The target is an HTH domain-containing protein from Clostridium chauvoei, or possibly one domain of it.

Target sequence: MTGRVLIILRILSDKKIHTLEELSYKSEIPSSTIRRYINSFKDFGVEIESTRGPYGGYILKKFYYM

Starting binder: QSERRRRLLAELEAVWNAGLSDDEAARKIAAVLRRDSPALAAFKRRFALPPGADLVESVRLYVEVRRNAVENGQLVPVQ

All structures and judgments of binding here come from computer prediction rather than measurement.

Trial 1 makes L61→F/V65→A in the binder's fourth helix, and predicted affinity decreases sharply. In the starting design, which is the template, L61 lies against target T2, L6 and R10, and V65 against target L9, R10 and F63. The variant cannot be docked reliably. A ring may crowd the first site while alanine underfills the second, but their effects cannot be separated.

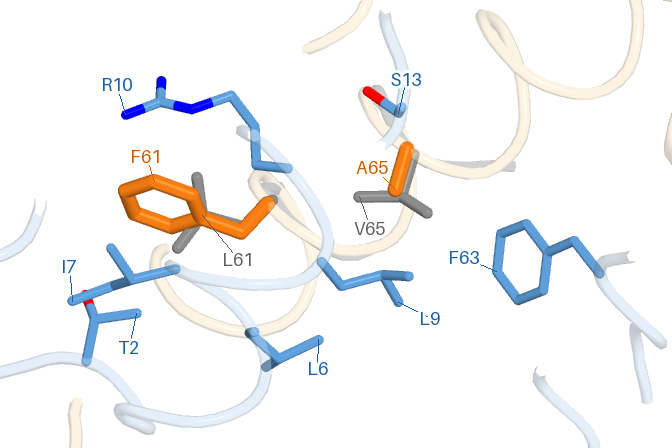
L61→F/V65→A near target L6, L9, R10 and F63, with old side chains in gray, new ones in orange and target residues in blue. Throughout, dashed lines are the polar contacts of just the one model drawn; the text follows the consensus of the predictions, so the two can differ.

Trial 2, R46→L in the third helix, is expected to give a much weaker binder. The arginine rests on target F44 and F63 and hydrogen-bonds to the backbone of target F44 and Y64. Leucine offers nonpolar surface but has neither the reach nor the side-chain donors for those bonds, which may be why no convincing complex emerges.

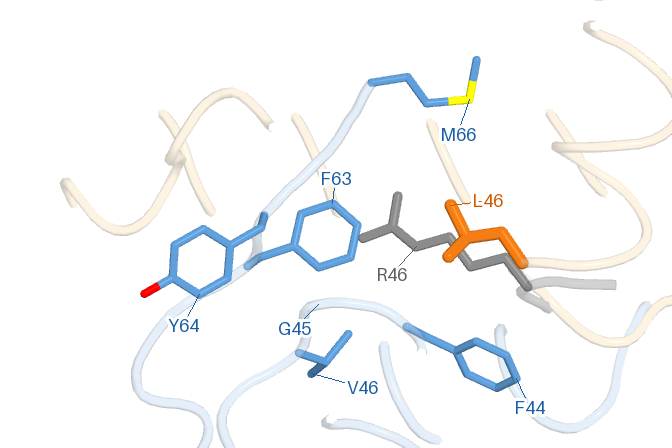
R46→L beside target F44, F63 and Y64.

Trial 3 puts P77→R in the binder's C-terminal strand, and predicted affinity increases greatly. Proline only grazes target Y64 and Y65, whereas arginine lies along Y65. Binder W16 also gains a hydrogen bond to that tyrosine, and binder V78 reaches target M66. Removing proline's rigid ring plausibly helps this strand settle against the target's own. The variant becomes the template.

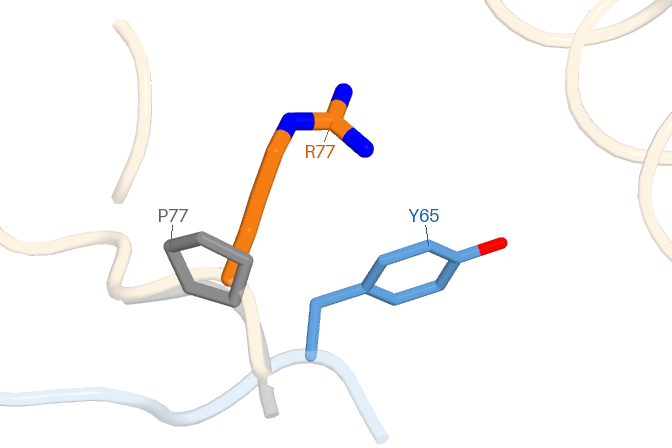
P77→R beside target Y65.

Trial 4 tries L75→M in the same strand, which is expected to hurt badly. Both side chains touch target F63 and Y65, but the links from binder W16 to target Y65 and from binder V78 to target M66 disappear. Branched leucine may seat the strand better than flexible methionine, though the contacts hardly account for so large a drop.

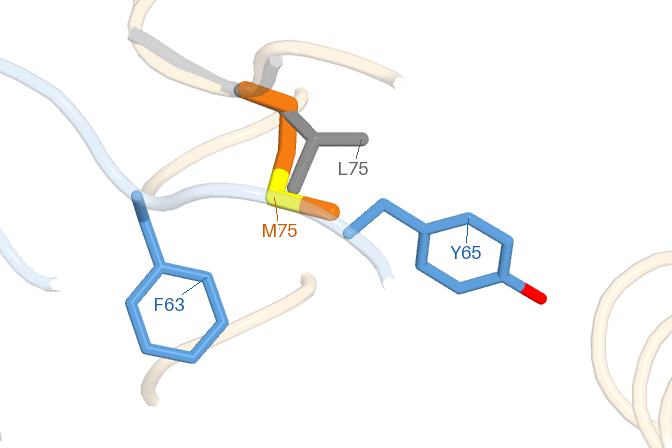
L75→M beside target F63 and Y65.

With E13→K/F43→W in trial 5, predicted affinity decreases steeply. Both positions are marginal in the template: E13, in the first helix, brushes target Y65, and F43, in the third, brushes target L6. The variant has no dependable placement. The charge reversal or the larger ring could disturb the binder's own fold, but these faint contacts do not explain the result.

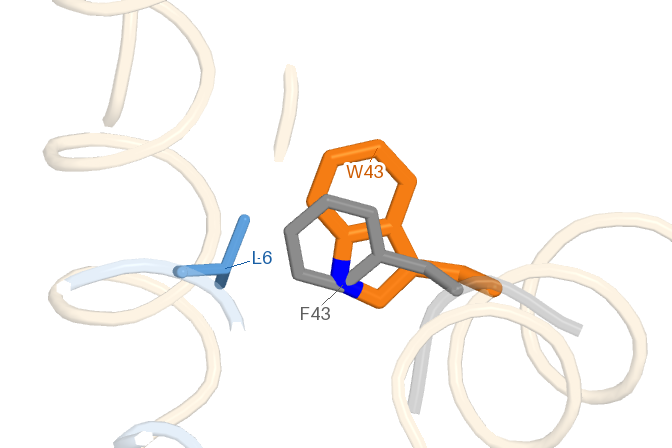
F43→W near target L6.

Trial 6 combines F43→I/R66→N and is expected to be a far weaker binder. R66, in the fourth helix, leans on target Y65, and asparagine is probably too short to do the same. Both new residues also favor helices less than those they replace. The model finds no trustworthy complex, and either change could be responsible.

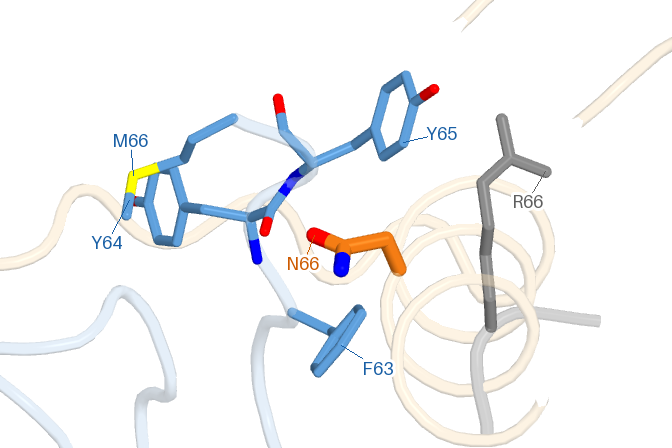
R66→N, overlaid on the template's pose, near target F63, Y64, Y65 and M66.

In trial 7, L12→M/E64→L is expected to hurt. Position 12, in the first helix, stays at the fringe of target Y65. Leucine at 64, in the fourth helix, still touches target R10 but cannot form glutamate's salt bridge with it. That is the visible loss, though this pair does not establish it as the cause.

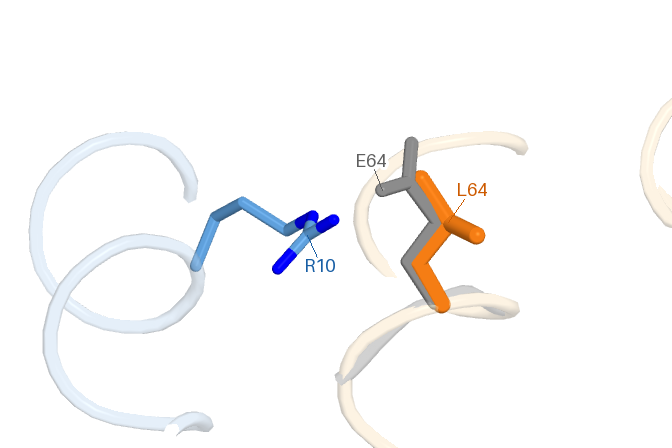
E64→L beside target R10.

Trial 8 tests E64→K alone, and predicted affinity is essentially unchanged. Lysine keeps contact with target R10 while replacing the salt bridge with a nearby like charge. Binder W16 loses its bond to target Y65, and binder A69 leaves target F63. The salt bridge therefore seems dispensable, and trial 7 more likely suffers from methionine at 12 or a nonpolar residue at 64. The template keeps E64.

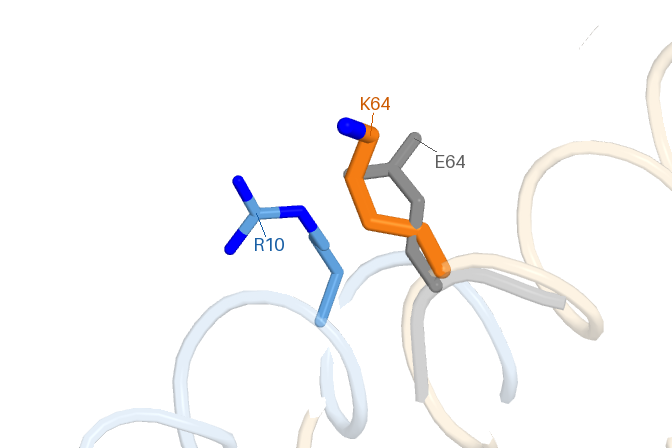
E64→K beside target R10.

Trial 9, P51→S/E57→D, brings a large decrease in predicted affinity. P51, in the loop before the fourth helix, just skims target M1, and E57, within that helix, skims target M1 and T2. No reliable binding arrangement is found. Such light contacts explain little, although serine could loosen the loop and aspartate could weaken the helix.

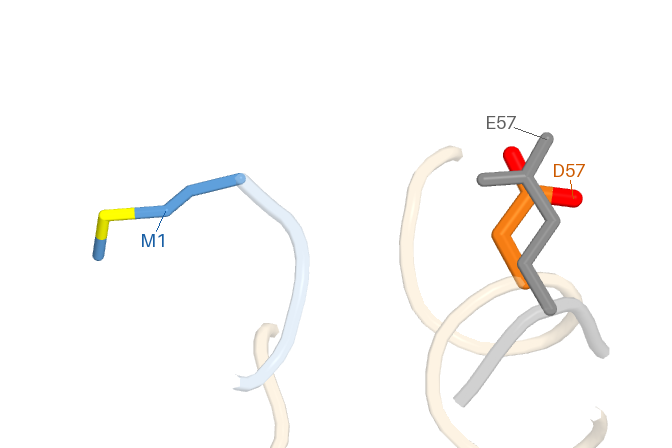
E57→D near target M1.

Trial 10 makes R77→L/V78→I at the binder's C-terminal end, with little effect on predicted affinity. Leucine takes over the contact with target Y65. Isoleucine keeps valine's contact with target Y64 and its backbone bond to Y65, but no longer touches target M66. The gain in trial 3 thus seems to owe more to removing proline or covering the tyrosine than to a positive charge. Neither change is kept.

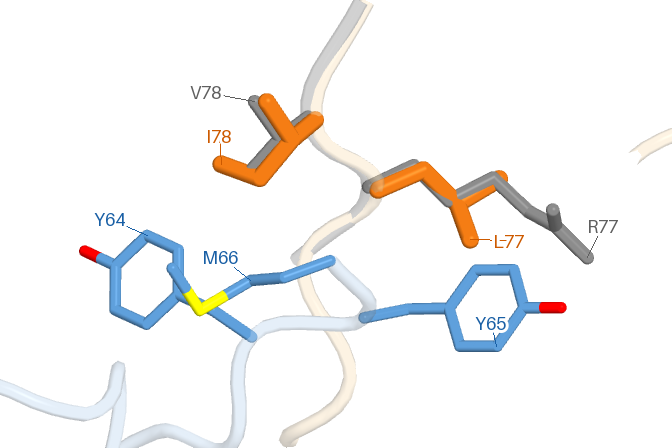
R77→L/V78→I beside target Y64, Y65 and M66.

R46→K/R66→A, in trial 11, is expected to give a much weaker binder. Lysine preserves the charge at 46 but lacks the broad guanidinium group with which arginine bridges the backbone of target F44 and Y64. Alanine removes most of the side chain that meets target Y65. The complex is too uncertain to interpret, and both losses may contribute.

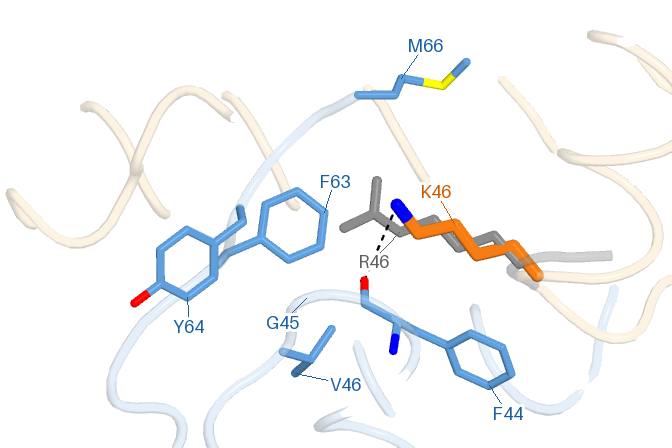
R46→K near target F44, F63 and Y64.

Trial 12 pairs R46→K/R66→F, and predicted affinity decreases heavily. Here a complex can be read: F66 keeps the contact with target Y65, while K46 touches only target F44, giving up target F63 and the backbone bonds. Binder L9 gains target M66, but binder W16 and Q74 lose contacts with target Y65 and L60, respectively. Together with trial 2, this suggests that position 46 needs arginine's geometry as well as any charge, although F66 may share the blame.

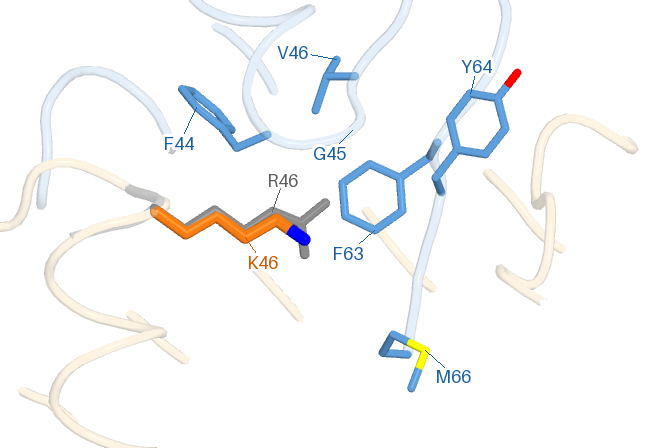
R46→K shown with target F44, F63 and Y64.

Trial 13 alters the loop before the fourth helix with P51→V/A53→N, which is expected to hurt greatly. Old and new residues alike make only glancing contact with target M1, so the contacts offer no explanation. As in trial 9, proline may be needed to shape the loop, but it is never replaced alone.

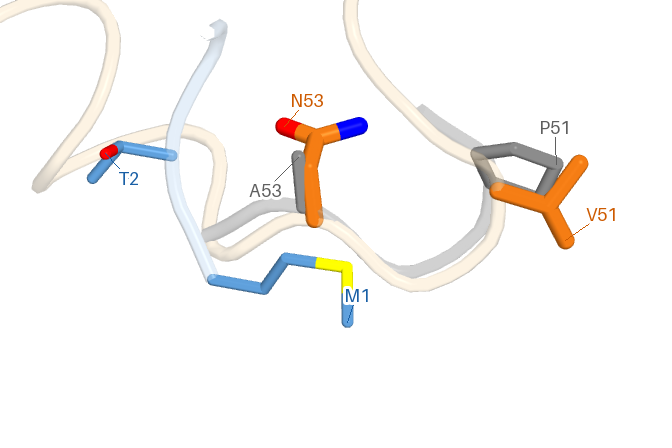
P51→V/A53→N near target M1 and T2.

Trial 14 introduces A48→R/A69→L and is expected to be a stronger binder. In the loop after the third helix, A48 hardly reaches target G3 and V5, while arginine extends across target V5 and Y37 and hydrogen-bonds to target S40. In the fourth helix, leucine adds target L60 to alanine's contact with target F63. Nearby, binder L61 shifts from target T2 toward I7, binder Y62 moves from target F63 to L6, and binder G73 bonds to target K62. Binder W16 loses its bond to target Y65, which again looks dispensable. Both larger side chains plausibly fill unused space, and both enter the template without either earning sole credit.

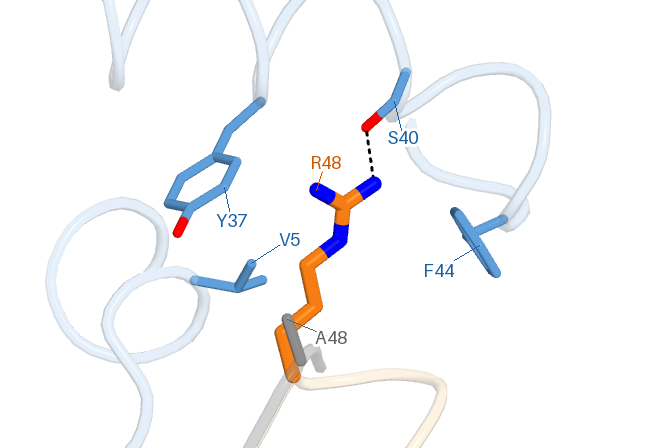
A48→R beside target V5, Y37, S40 and F44.

In trial 15, S58→N in the fourth helix leaves predicted affinity about level. Serine hydrogen-bonds to target T2, whereas asparagine bonds to the backbone of target M1 and G3 and touches target T2 and L6. Binder F47 gains side-chain contact and a backbone bond with target V5, and binder L49 meets target G3. However, binder R48 loses its bond to target S40, and binder D54 and E57 lose theirs to target M1. The gains and losses appear to cancel, and the template stands.

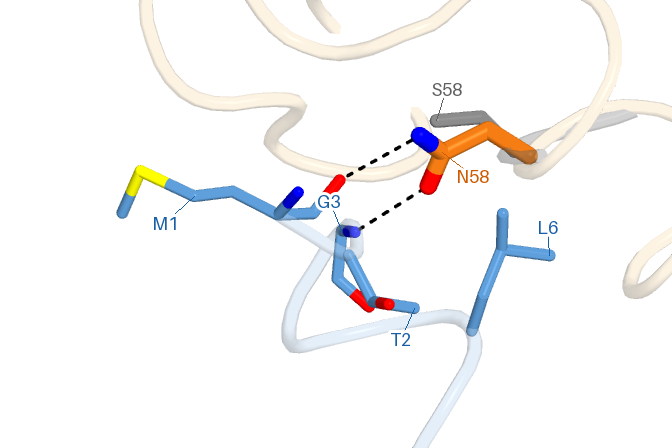
S58→N beside target M1, T2, G3 and L6.

For F47→V/R48→H in trial 16, predicted affinity decreases substantially. F47, at the end of the third helix, spans target L6, L9 and F63, while valine reaches only L6. Histidine keeps target V5 and adds F44, but gives up Y37 and S40. Underfilling the hydrophobic patch beneath F47 is a likely cause, though the shorter side chain at 48 may also matter.

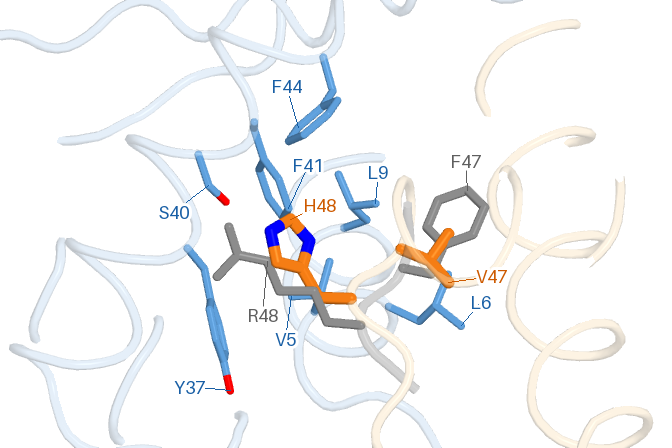
F47→V/R48→H among target V5, L6, L9, Y37, S40 and F44.

Trial 17, E64→Q, is expected to make no real difference. Glutamine replaces the salt bridge to target R10 with a hydrogen bond, and binder G73 loses its bond to target K62. As with lysine, a long polar side chain appears sufficient whatever its charge. E64 remains in the template.

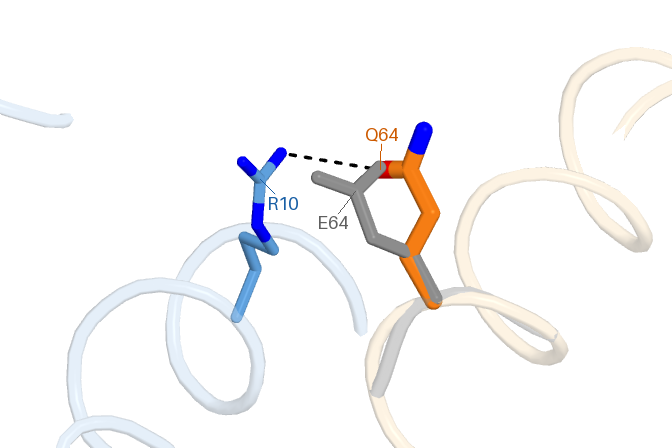
E64→Q beside target R10.

Trial 18 makes S58→N/V70→A, and predicted affinity increases. N58 again bonds to the backbone of target M1 and G3, with much the same exchange of neighboring contacts as in trial 15, and binder Y62 regains target F63. Position 70, in the fourth helix, makes no lasting target contact as either residue. Since S58→N alone is neutral on this template, V70→A seems to tip the balance, alone or together with N58. The contacts do not show how, though alanine may stabilize the helix. Both changes are kept.

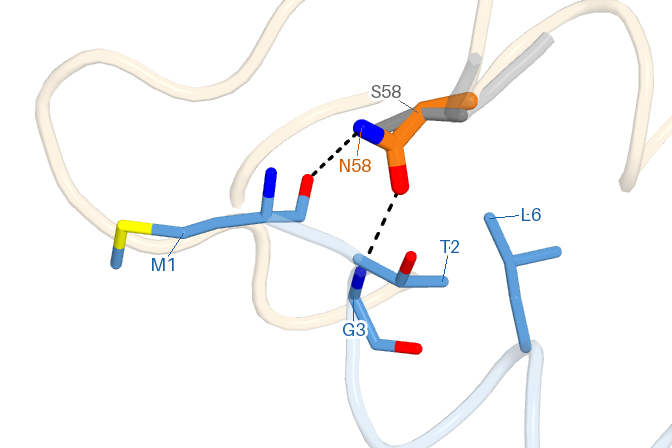
S58→N shown with target M1, T2, G3 and L6.

The best design overall is that of trial 18, carrying A48→R/S58→N/A69→L/V70→A/P77→R. It is expected to be a much stronger binder than the starting design, and its interface is modelled with confidence.

Final binder: QSERRRRLLAELEAVWNAGLSDDEAARKIAAVLRRDSPALAAFKRRFRLPPGADLVENVRLYVEVRRNLAENGQLVRVQ

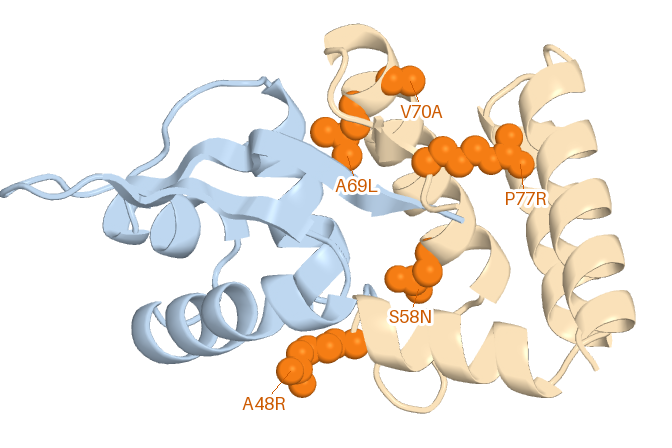
The final complex, with the target in pale blue, the binder in pale orange and side chains that differ from the start as orange spheres.

The predictions favor a binder that covers the target's hydrophobic patch at L6, L9 and F63, using an aromatic ring at binder position 47 and aliphatic side chains at 61, 65 and 69, with leucine at 69 extending to target L60. Evidence for these choices comes from paired changes. Single changes make a firmer case for arginine at 46, bonding to the backbone of target F44 and Y64, and for leucine at 75, against target F63 and Y65.

They also favor a binder strand paired with target F63 through Y65, with a long side chain at 77 lying on the tyrosine. Around the edges, the best design places R48 across target V5 and Y37, N58 at the target's N-terminus and R66 on target Y65. Its N68 and N72 bond to target S13, but are untested. Opposite target R10, position 64 accepts long polar residues of either charge or none.

The predictions argue against proline at 77, methionine at 75, replacing R46, and probably shrinking the side chains on the hydrophobic patch. Binder F43, P51 and R66 also deserve caution, since every pair that alters one of them is expected to bind far more weakly, even where direct contact with the target is slight.